Q: The target is a Helicobacter phosphatidylinositol-4-phosphate 5-kinase, possibly just one domain: MKEYYESGQLSRETLFENGKTNGVVKSYYKSGQLEEEVTYENDKVNGVRKEYYESGKLKYEAPQKNNRLNGVVKSYYKSGQLEYESPFENDKANGVRKEYYESGKLKKEILYEYDRTITRKEYDESGKLIKSQQNK

The starting antibody Fv is: VH: EVQLVQSGAEVKKPGSSVKVSCKASGGSLLGSYVSWVRQAPGQGLEWMGGIIPVFGRTNYAQKFQGRVTITADESTSTAYMELSSLRSEDTAVYYCARLLWSNYDVPSWGQGTLVTVSS VL: NFMLTQPHSVSESPGKTVTISCTRSSGSSRIYYVYWYQQRPGSAPTTVIYRNTNRPSGVPDRFSGSIDSSSNSASLTISGLKTEDEADYYCQSFEGPSYPWVFGGGTKLTVL

Here is the predicted structure of the unmutated complex.
């Protein structure tokens, strides 16, 4: 199925199999630039959901298995610089979340065990440790 | 499933601020988009804004830009909506709604919080 | 400006079928996925249709959603109407991925 803006530009392409969304669904800005990509298998997201700024630069990445976050979730500044990365397993944060200033310097480092915060470190933009916390 | 429990009703004077909380139970808000929606007496649903807590990113409806602040606290699985410079027309029931940000699944709704603005 | 237009009210007899429309009236944006909510007086909205055509667990199969790309509209159809279906119904969509949210004006369904 194809959907269009009132002005005639393609806005979204969706593939169906047996009445269920199946395949890569692409959505577009009115400019024609790609806005979102999502891979479905039988109405469930199974692949990397990607979202883009209108500039064409990547905004979000969300790996999924059967509608569940599974892999490293990432976000980006409009400049293209990495803002955030966090590993997820079956919708739960599990591993080291890292957040960055737009300069690329580390801002936060948080260790999760299945959504439970284990350690937290925060840095100012000069790289100085300004907060450190450990939970047991 | 995830359940959303909101803070209790409030009575406010014009010109003041209100902060409504929305606590998730049975899950976390990290993979969610948390939306705030209000409904004035006898009126329809009106979107105010929302947050992706894992990124701390917010989006506000143009009507509320400059008056609304939406935040989230990951450690308590709680989202907040603060509306400032209250007027009588801000009298409404305020709802939080949670959608899985990554997959367009079924949203959950909070029970609503009545905010009354009276002189 | 992206707007969703619904009829203000609809009515029908028990056992009959009603269809509530949701049409993008005009604008530069498109309709993403359409959601339908039921709201009874004094209660929070509950989801009856998500992502265009899907029913949440526990929603009767007499509720169905559809999309018409040619008329840029969505529809909620309720067959075998029951008096308990008397409520306000809202369509909702997005201007982009997950946000902004846009609601229709709501439709009051009366079962006579």
């Amino acid at each position: 199925m194809k959907e269009y803006y009132e002005s005639g530009q393609l806005s979204r392409e969706t593939l169906f199999e047996n009445g269920k969304t199946n395949g890569v669904v692409k959505s577009y800005y009115k400019s024609g630039q790609l806005e979102e990509e999502v891979t479905y298998e039988n109405d469930k997201v199974n692949g990397v959901r990607k979202e883009y700024y209108e500039s064409g630069k990547l905004k979000y990445e969300a790996p999924q298995k059967n509608n569940r976050l599974n892999g490293v979730v990432k976000s980006y500044y409009k400049s293209g610089q990495l803002e955030y990365e966090s590993p997820f397993e079956n919708d739960k944060a599990n591993g080291v979340r890292k957040e960055y200033y737009e300069s690329g310097k580390l801002k936060k480092e948080i260790l999760y065990e299945y959504d439970r915060t284990i350690t937290r470190k925060e840095y100012d933009e000069s790289g100085k440790l300004i907060k450190s916390q450990q939970n047991k | 499933e995830v359940q959303l429990v909101q803070s209790g009703a409030e009575v406010k004077k014009p010109g003041s601020s209100v902060k409504v909380s929305c606590k998730a139970s049975g899950g976390s808000l990290l993979g969610s988009y948390v939306s705030w929606v209000r409904q004035a007496p006898g009126q329809g649903l009106e979107w105010m804004g929302g947050i992706i807590p894992v990124f701390g990113r917010t989006n506000y409806a143009q009507k509320f830009q400059g008056r609304v602040t939406i935040t989230a606290d990951e450690s308590t699985s709680t989202a907040y909506m603060e509306l400032s410079s209250l007027r009588s027309e801000d009298t409404a029931v305020y709802y939080c709604a949670r959608l899985l940000w990554s997959n367009y699944d079924v949203p959950s709704w909070g029970q609503g919080t009545l905010v009354t603005v009276s002189s | 400006n992206f707007m969703l237009t619904q009829p203000h009210s609809v009515s029908e007899s028990p056992g009959k079928t009603v269809t509530i429309s949701c049409t993008r009236s005009s604008g530069s944006s498109r309709i993403y996925y359409v959601y339908w909510y039921q709201q009874r007086p004094g209660s929070a909205p509950t989801t009856v249709i998500y992502r265009n055509t899907n029913r949440p667990s526990g929603v009767p199969d007499r509720f169905s959603g559809s999309i018409d790309s040619s008329s840029n509209s969505a529809s909620l159809t309720i067959s075998g109407l029951k008096t308990e279906d008397e409520a306000d119904y809202y369509c909702q969509s997005f201007e982009g991925p997950s946000y902004p949210w846009v609601f229709g004006g709501g439709t009051k369904l009366t079962v006579l």

Where does it sit?

A: Mostly across strands where tyrosines mingle with charged side chains. VH covers a hydrophobic patch around target Y60, V73 and Y84, while VL meets a more polar region around target Y5 and E35. All structures and outcomes here come from prediction, not measurement. Antibody residues are marked VH or VL and numbered sequentially along each chain.

Q: What does VH G56->D do?

A: This CDR-H2 glycine has no stable target contact. The mutant scores above the start and becomes the working design. The aspartate only grazes target Y84, which gains a hydrogen bond to the VH F55 backbone and loses its packing with VH V54. Replacing a flexible glycine may steady the loop.

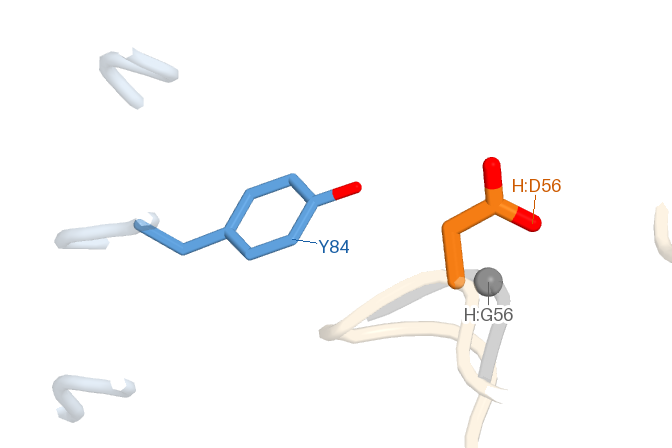
VH G56->D beside target Y84, with the old residue gray, the new one orange and the target blue. Dashes in these pictures mark polar contacts in a single prediction; the text goes by what most predictions agree on, which may be fewer bonds.

Q: And VH S28->D/V54->Y?

A: VH S28, in CDR-H1, hydrogen-bonds to target D115. VH V54, in CDR-H2, rests against target F88 and makes a backbone hydrogen bond to R97. The pair is predicted to be strongly deleterious. No reliable pose emerges, so repulsion from target D115 and crowding by the tyrosine remain guesses.

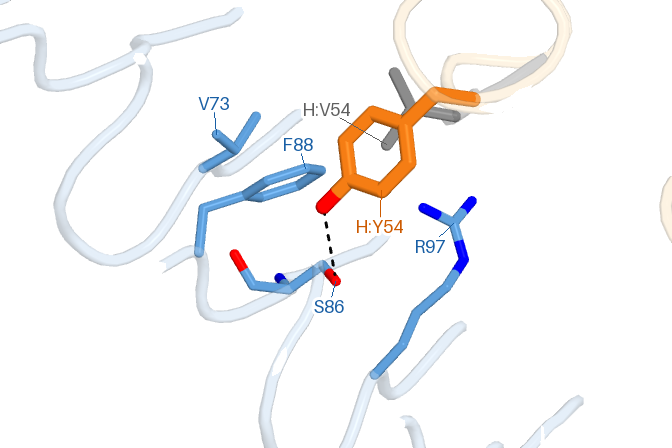
VH V54->Y with target V73, S86, F88 and R97.

Q: What about VH S28->N/P53->V?

A: The serine has that bond to target D115, and the CDR-H2 proline just brushes target R97. This mutant outperforms the working design in silico, and both replacements are kept. The asparagine lies against target D115 without the hydrogen bond, the valine remains marginal, and VH F55 loses its backbone bond. These contacts don't explain the gain, and neither replacement can be credited alone.

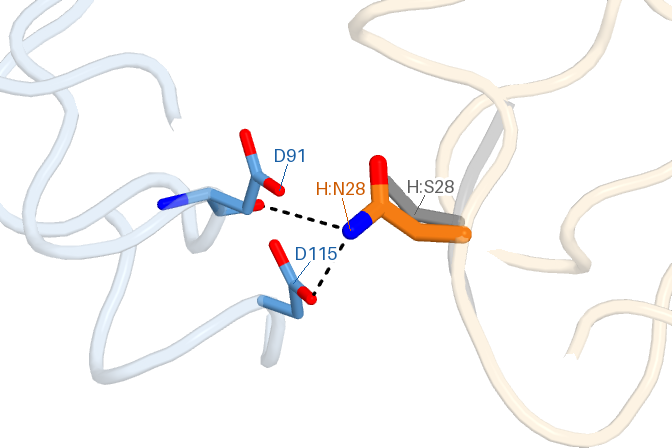
VH S28->N with target D91 and D115.

Q: How does VL I31->L fare?

A: This CDR-L1 isoleucine skims target E3 and R12. The replacement is predicted to be beneficial and joins the working design. Leucine makes the same faint contacts, while VH R57 loses a hydrogen bond to target Y53. Any advantage may lie in the loop's internal packing.

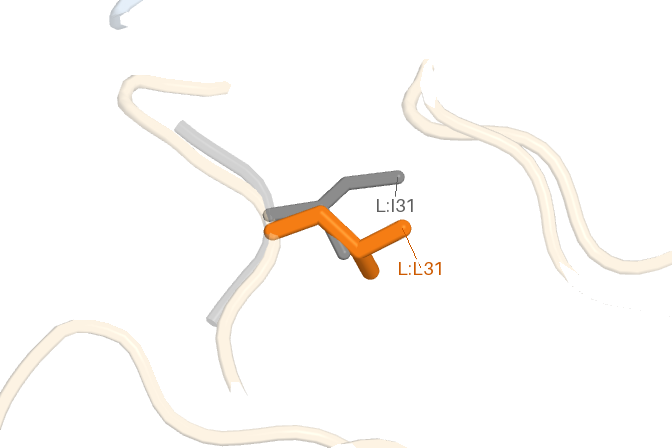
VL I31->L, with no target residue near enough to draw.

Q: What happens with VH D56->G?

A: The aspartate still only grazes target Y84. Reverting it scores below the working design, so it stays. Glycine has no lasting contact; VH V54 engages target Y84, but VH E74 stops packing against target Y112. Both directions favor aspartate, plausibly through loop shape.

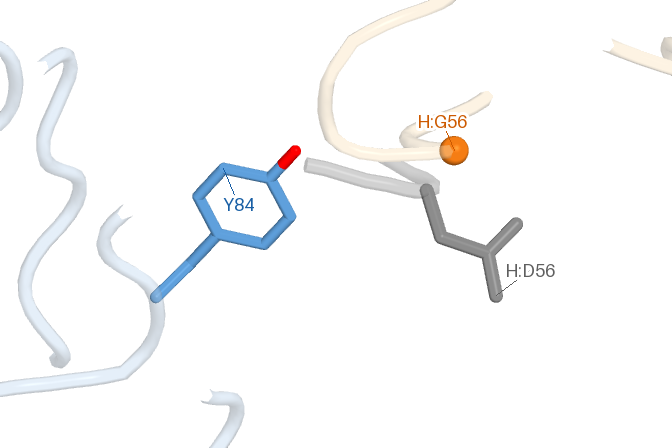
VH D56->G beside target Y84.

Q: And VL Y32->K?

A: This CDR-L1 tyrosine lies against target R12 and S27 and hydrogen-bonds to S27 and E36. The mutant underperforms in silico. Lysine hardly reaches target R12, S27 and E35, so a positive charge near glutamates apparently cannot replace the ring and hydroxyl.

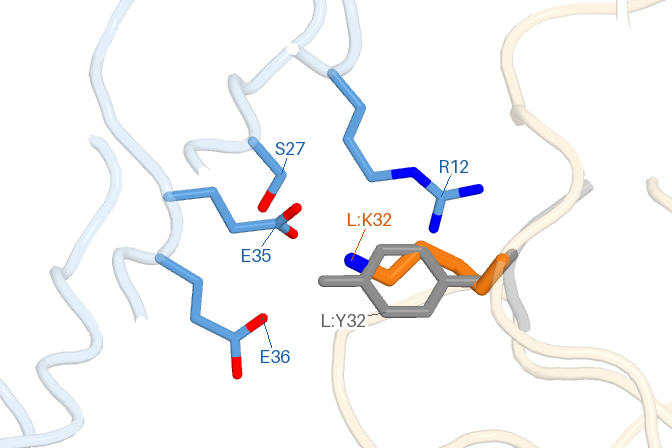
VL Y32->K with target R12, S27, E35 and E36.

Q: What about VL Y32->W?

A: The same tyrosine packing and hydrogen bonds are at stake. Tryptophan is predicted to be deleterious, and tyrosine stays. The larger ring makes only glancing contact with target R12, S27 and E36, suggesting that aromaticity without tyrosine's shape and hydroxyl is insufficient.

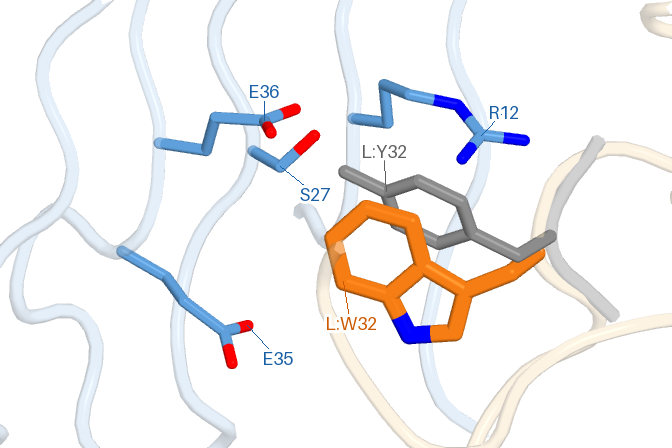
VL Y32->W with target R12, S27, E35 and E36.

Q: How does VH F55->N/VL R30->Y compare?

A: VH F55, in CDR-H2, nestles among target Y60, V73, K74, S75 and Y84. VL R30, in CDR-L1, forms a salt bridge with target E35 and hydrogen-bonds to Y5 and the Y28 backbone. The mutant scores far below the working design. The pose shifts, the asparagine retains only target Y60 and Y84, and the tyrosine meets target F16 instead. Lost hydrophobic burial and lost charge pairing could both contribute.

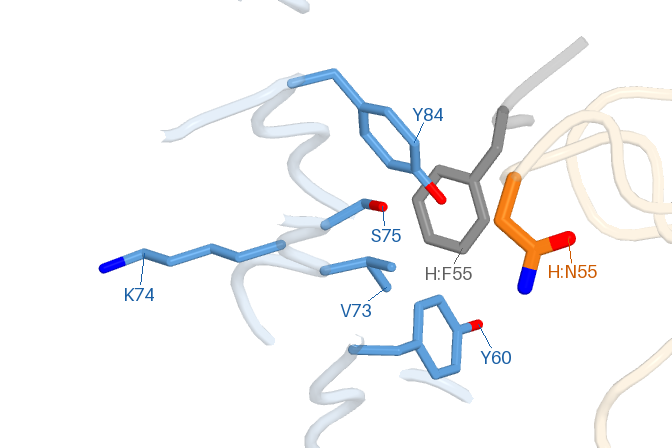
VH F55->N with target Y60, V73, K74, S75 and Y84.

Q: What does VL N52->Y do?

A: This CDR-L2 asparagine lightly touches target R12. The replacement is predicted to be neutral and is not kept. Tyrosine leans on target M1 and hydrogen-bonds to E3 and R12, but removing water from those charged groups may offset the added contacts.

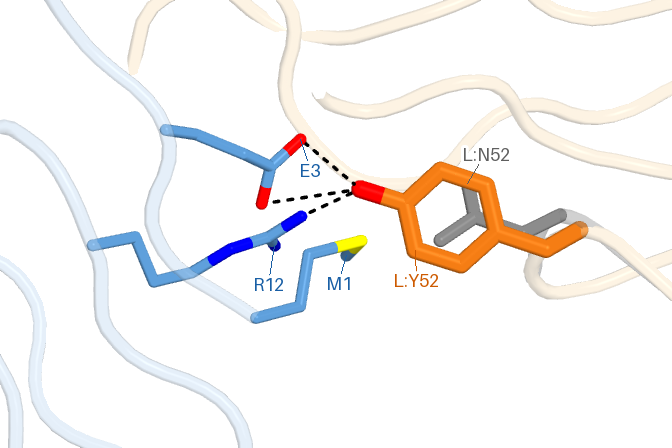
VL N52->Y with target M1, E3 and R12.

Q: And VH Y104->E?

A: This CDR-H3 tyrosine sits against target E36 and hydrogen-bonds to it and R49. The mutant underperforms badly in silico. In a shifted pose, glutamate contacts target N67 and R68, and VH R57 loses its hold on target Y60. Probably the original site cannot accommodate another negative charge beside target E36.

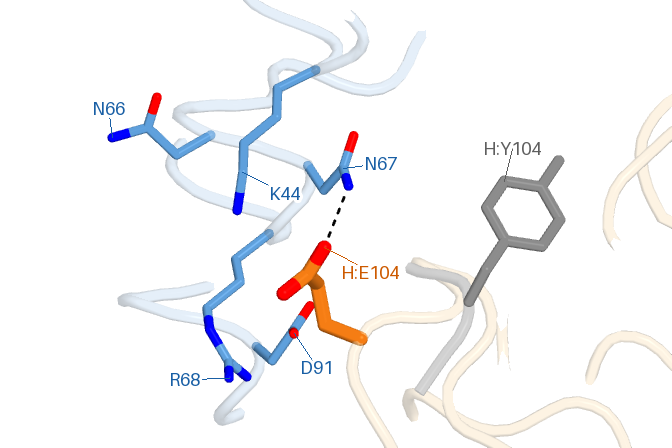
VH Y104->E, with the old binder overlaid on the new pose, near target K44, N66, N67, R68 and D91.

Q: What about VH N103->I/VL R30->L?

A: The CDR-H3 asparagine hydrogen-bonds to target Q64 and the N67 backbone, while the arginine holds target Y5, Y28 and E35. Together the replacements are predicted to be strongly deleterious. Isoleucine settles against target V45 and N67, and leucine scarcely reaches target E3. Losing the polar bonds is the likely cost, though the effects cannot be separated.

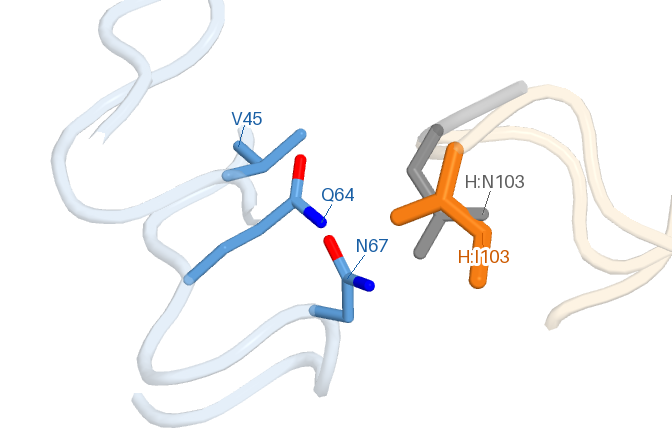
VH N103->I with target V45, Q64 and N67.

Q: How does VH G31->A fare?

A: This CDR-H1 glycine is in faint contact with target L69. The mutant scores about level with the working design, which is unchanged. Alanine brushes target L69 and F88, perhaps burying too little to matter.

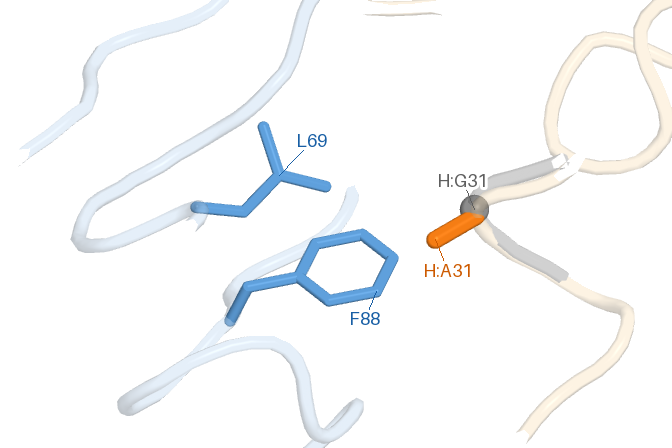
VH G31->A with target L69 and F88.

Q: And VL G27->I?

A: This CDR-L1 glycine hydrogen-bonds through its backbone to target E6. The replacement is predicted to be neutral and is not carried forward. Isoleucine finds no consistent partner, suggesting that the bond is dispensable.

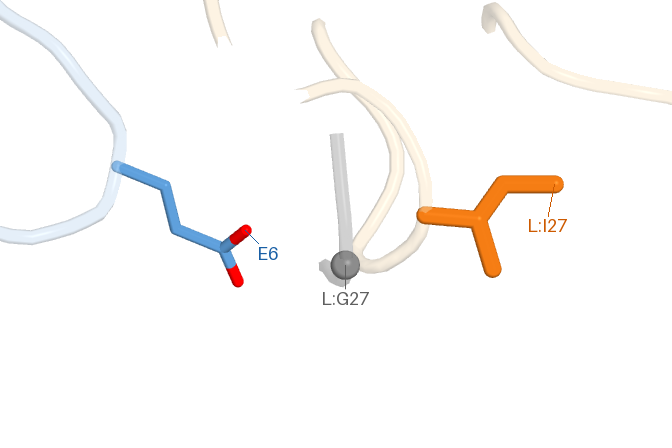
VL G27->I beside target E6.

Q: What does VH N28->S/W101->L do?

A: VH N28 rests on target D115, and VH W101, in CDR-H3, covers target Y60, A62 and V73. The mutant scores far below the working design. Serine regains its hydrogen bond to target D115, while leucine keeps only the backbone bond to target R49, and nearby VH packing loosens. Since earlier designs tolerate the serine, the missing tryptophan ring is the likelier cause, though no mutant isolates it.

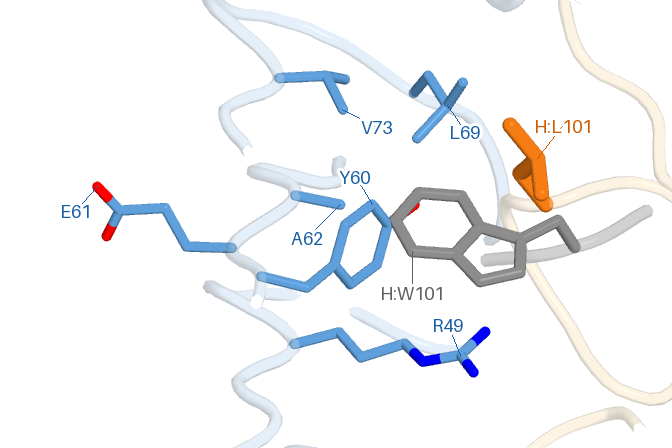
VH W101->L with target R49, Y60, E61, A62, L69 and V73.

Q: Which design comes out best?

A: The one carrying VH S28->N/P53->V/G56->D and VL I31->L, which scores far above the start and has a confidently predicted interface: VH: EVQLVQSGAEVKKPGSSVKVSCKASGGNLLGSYVSWVRQAPGQGLEWMGGIIVVFDRTNYAQKFQGRVTITADESTSTAYMELSSLRSEDTAVYYCARLLWSNYDVPSWGQGTLVTVSS VL: NFMLTQPHSVSESPGKTVTISCTRSSGSSRLYYVYWYQQRPGSAPTTVIYRNTNRPSGVPDRFSGSIDSSSNSASLTISGLKTEDEADYYCQSFEGPSYPWVFGGGTKLTVL

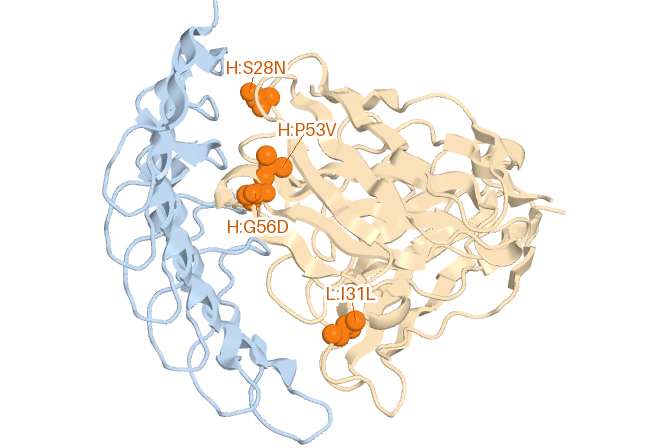
The final complex, with the target pale blue, the binder pale orange and side chains that differ from the start as orange spheres.

Q: So what does this target want from a binder?

A: The predictions favor tyrosines at VH 104 and VL 32, combining ring packing with hydrogen bonds around target E36. On the evidence of paired replacements only, they also favor large aromatics at VH 55 and 101 over target Y60 and V73, arginine at VL 30 facing target E35, and a hydrogen-bonding side chain at VH 103.

The predicted gains come from loop positions with little direct contact: aspartate at VH 56, leucine at VL 31, and asparagine at VH 28 together with valine at VH 53. Simply adding contacts, as at VL 52, brings no predicted benefit. The predictions argue against an acid at VH 104, glycine at VH 56, lysine or tryptophan at VL 32, and an acid at VH 28 combined with a bulky ring at VH 54.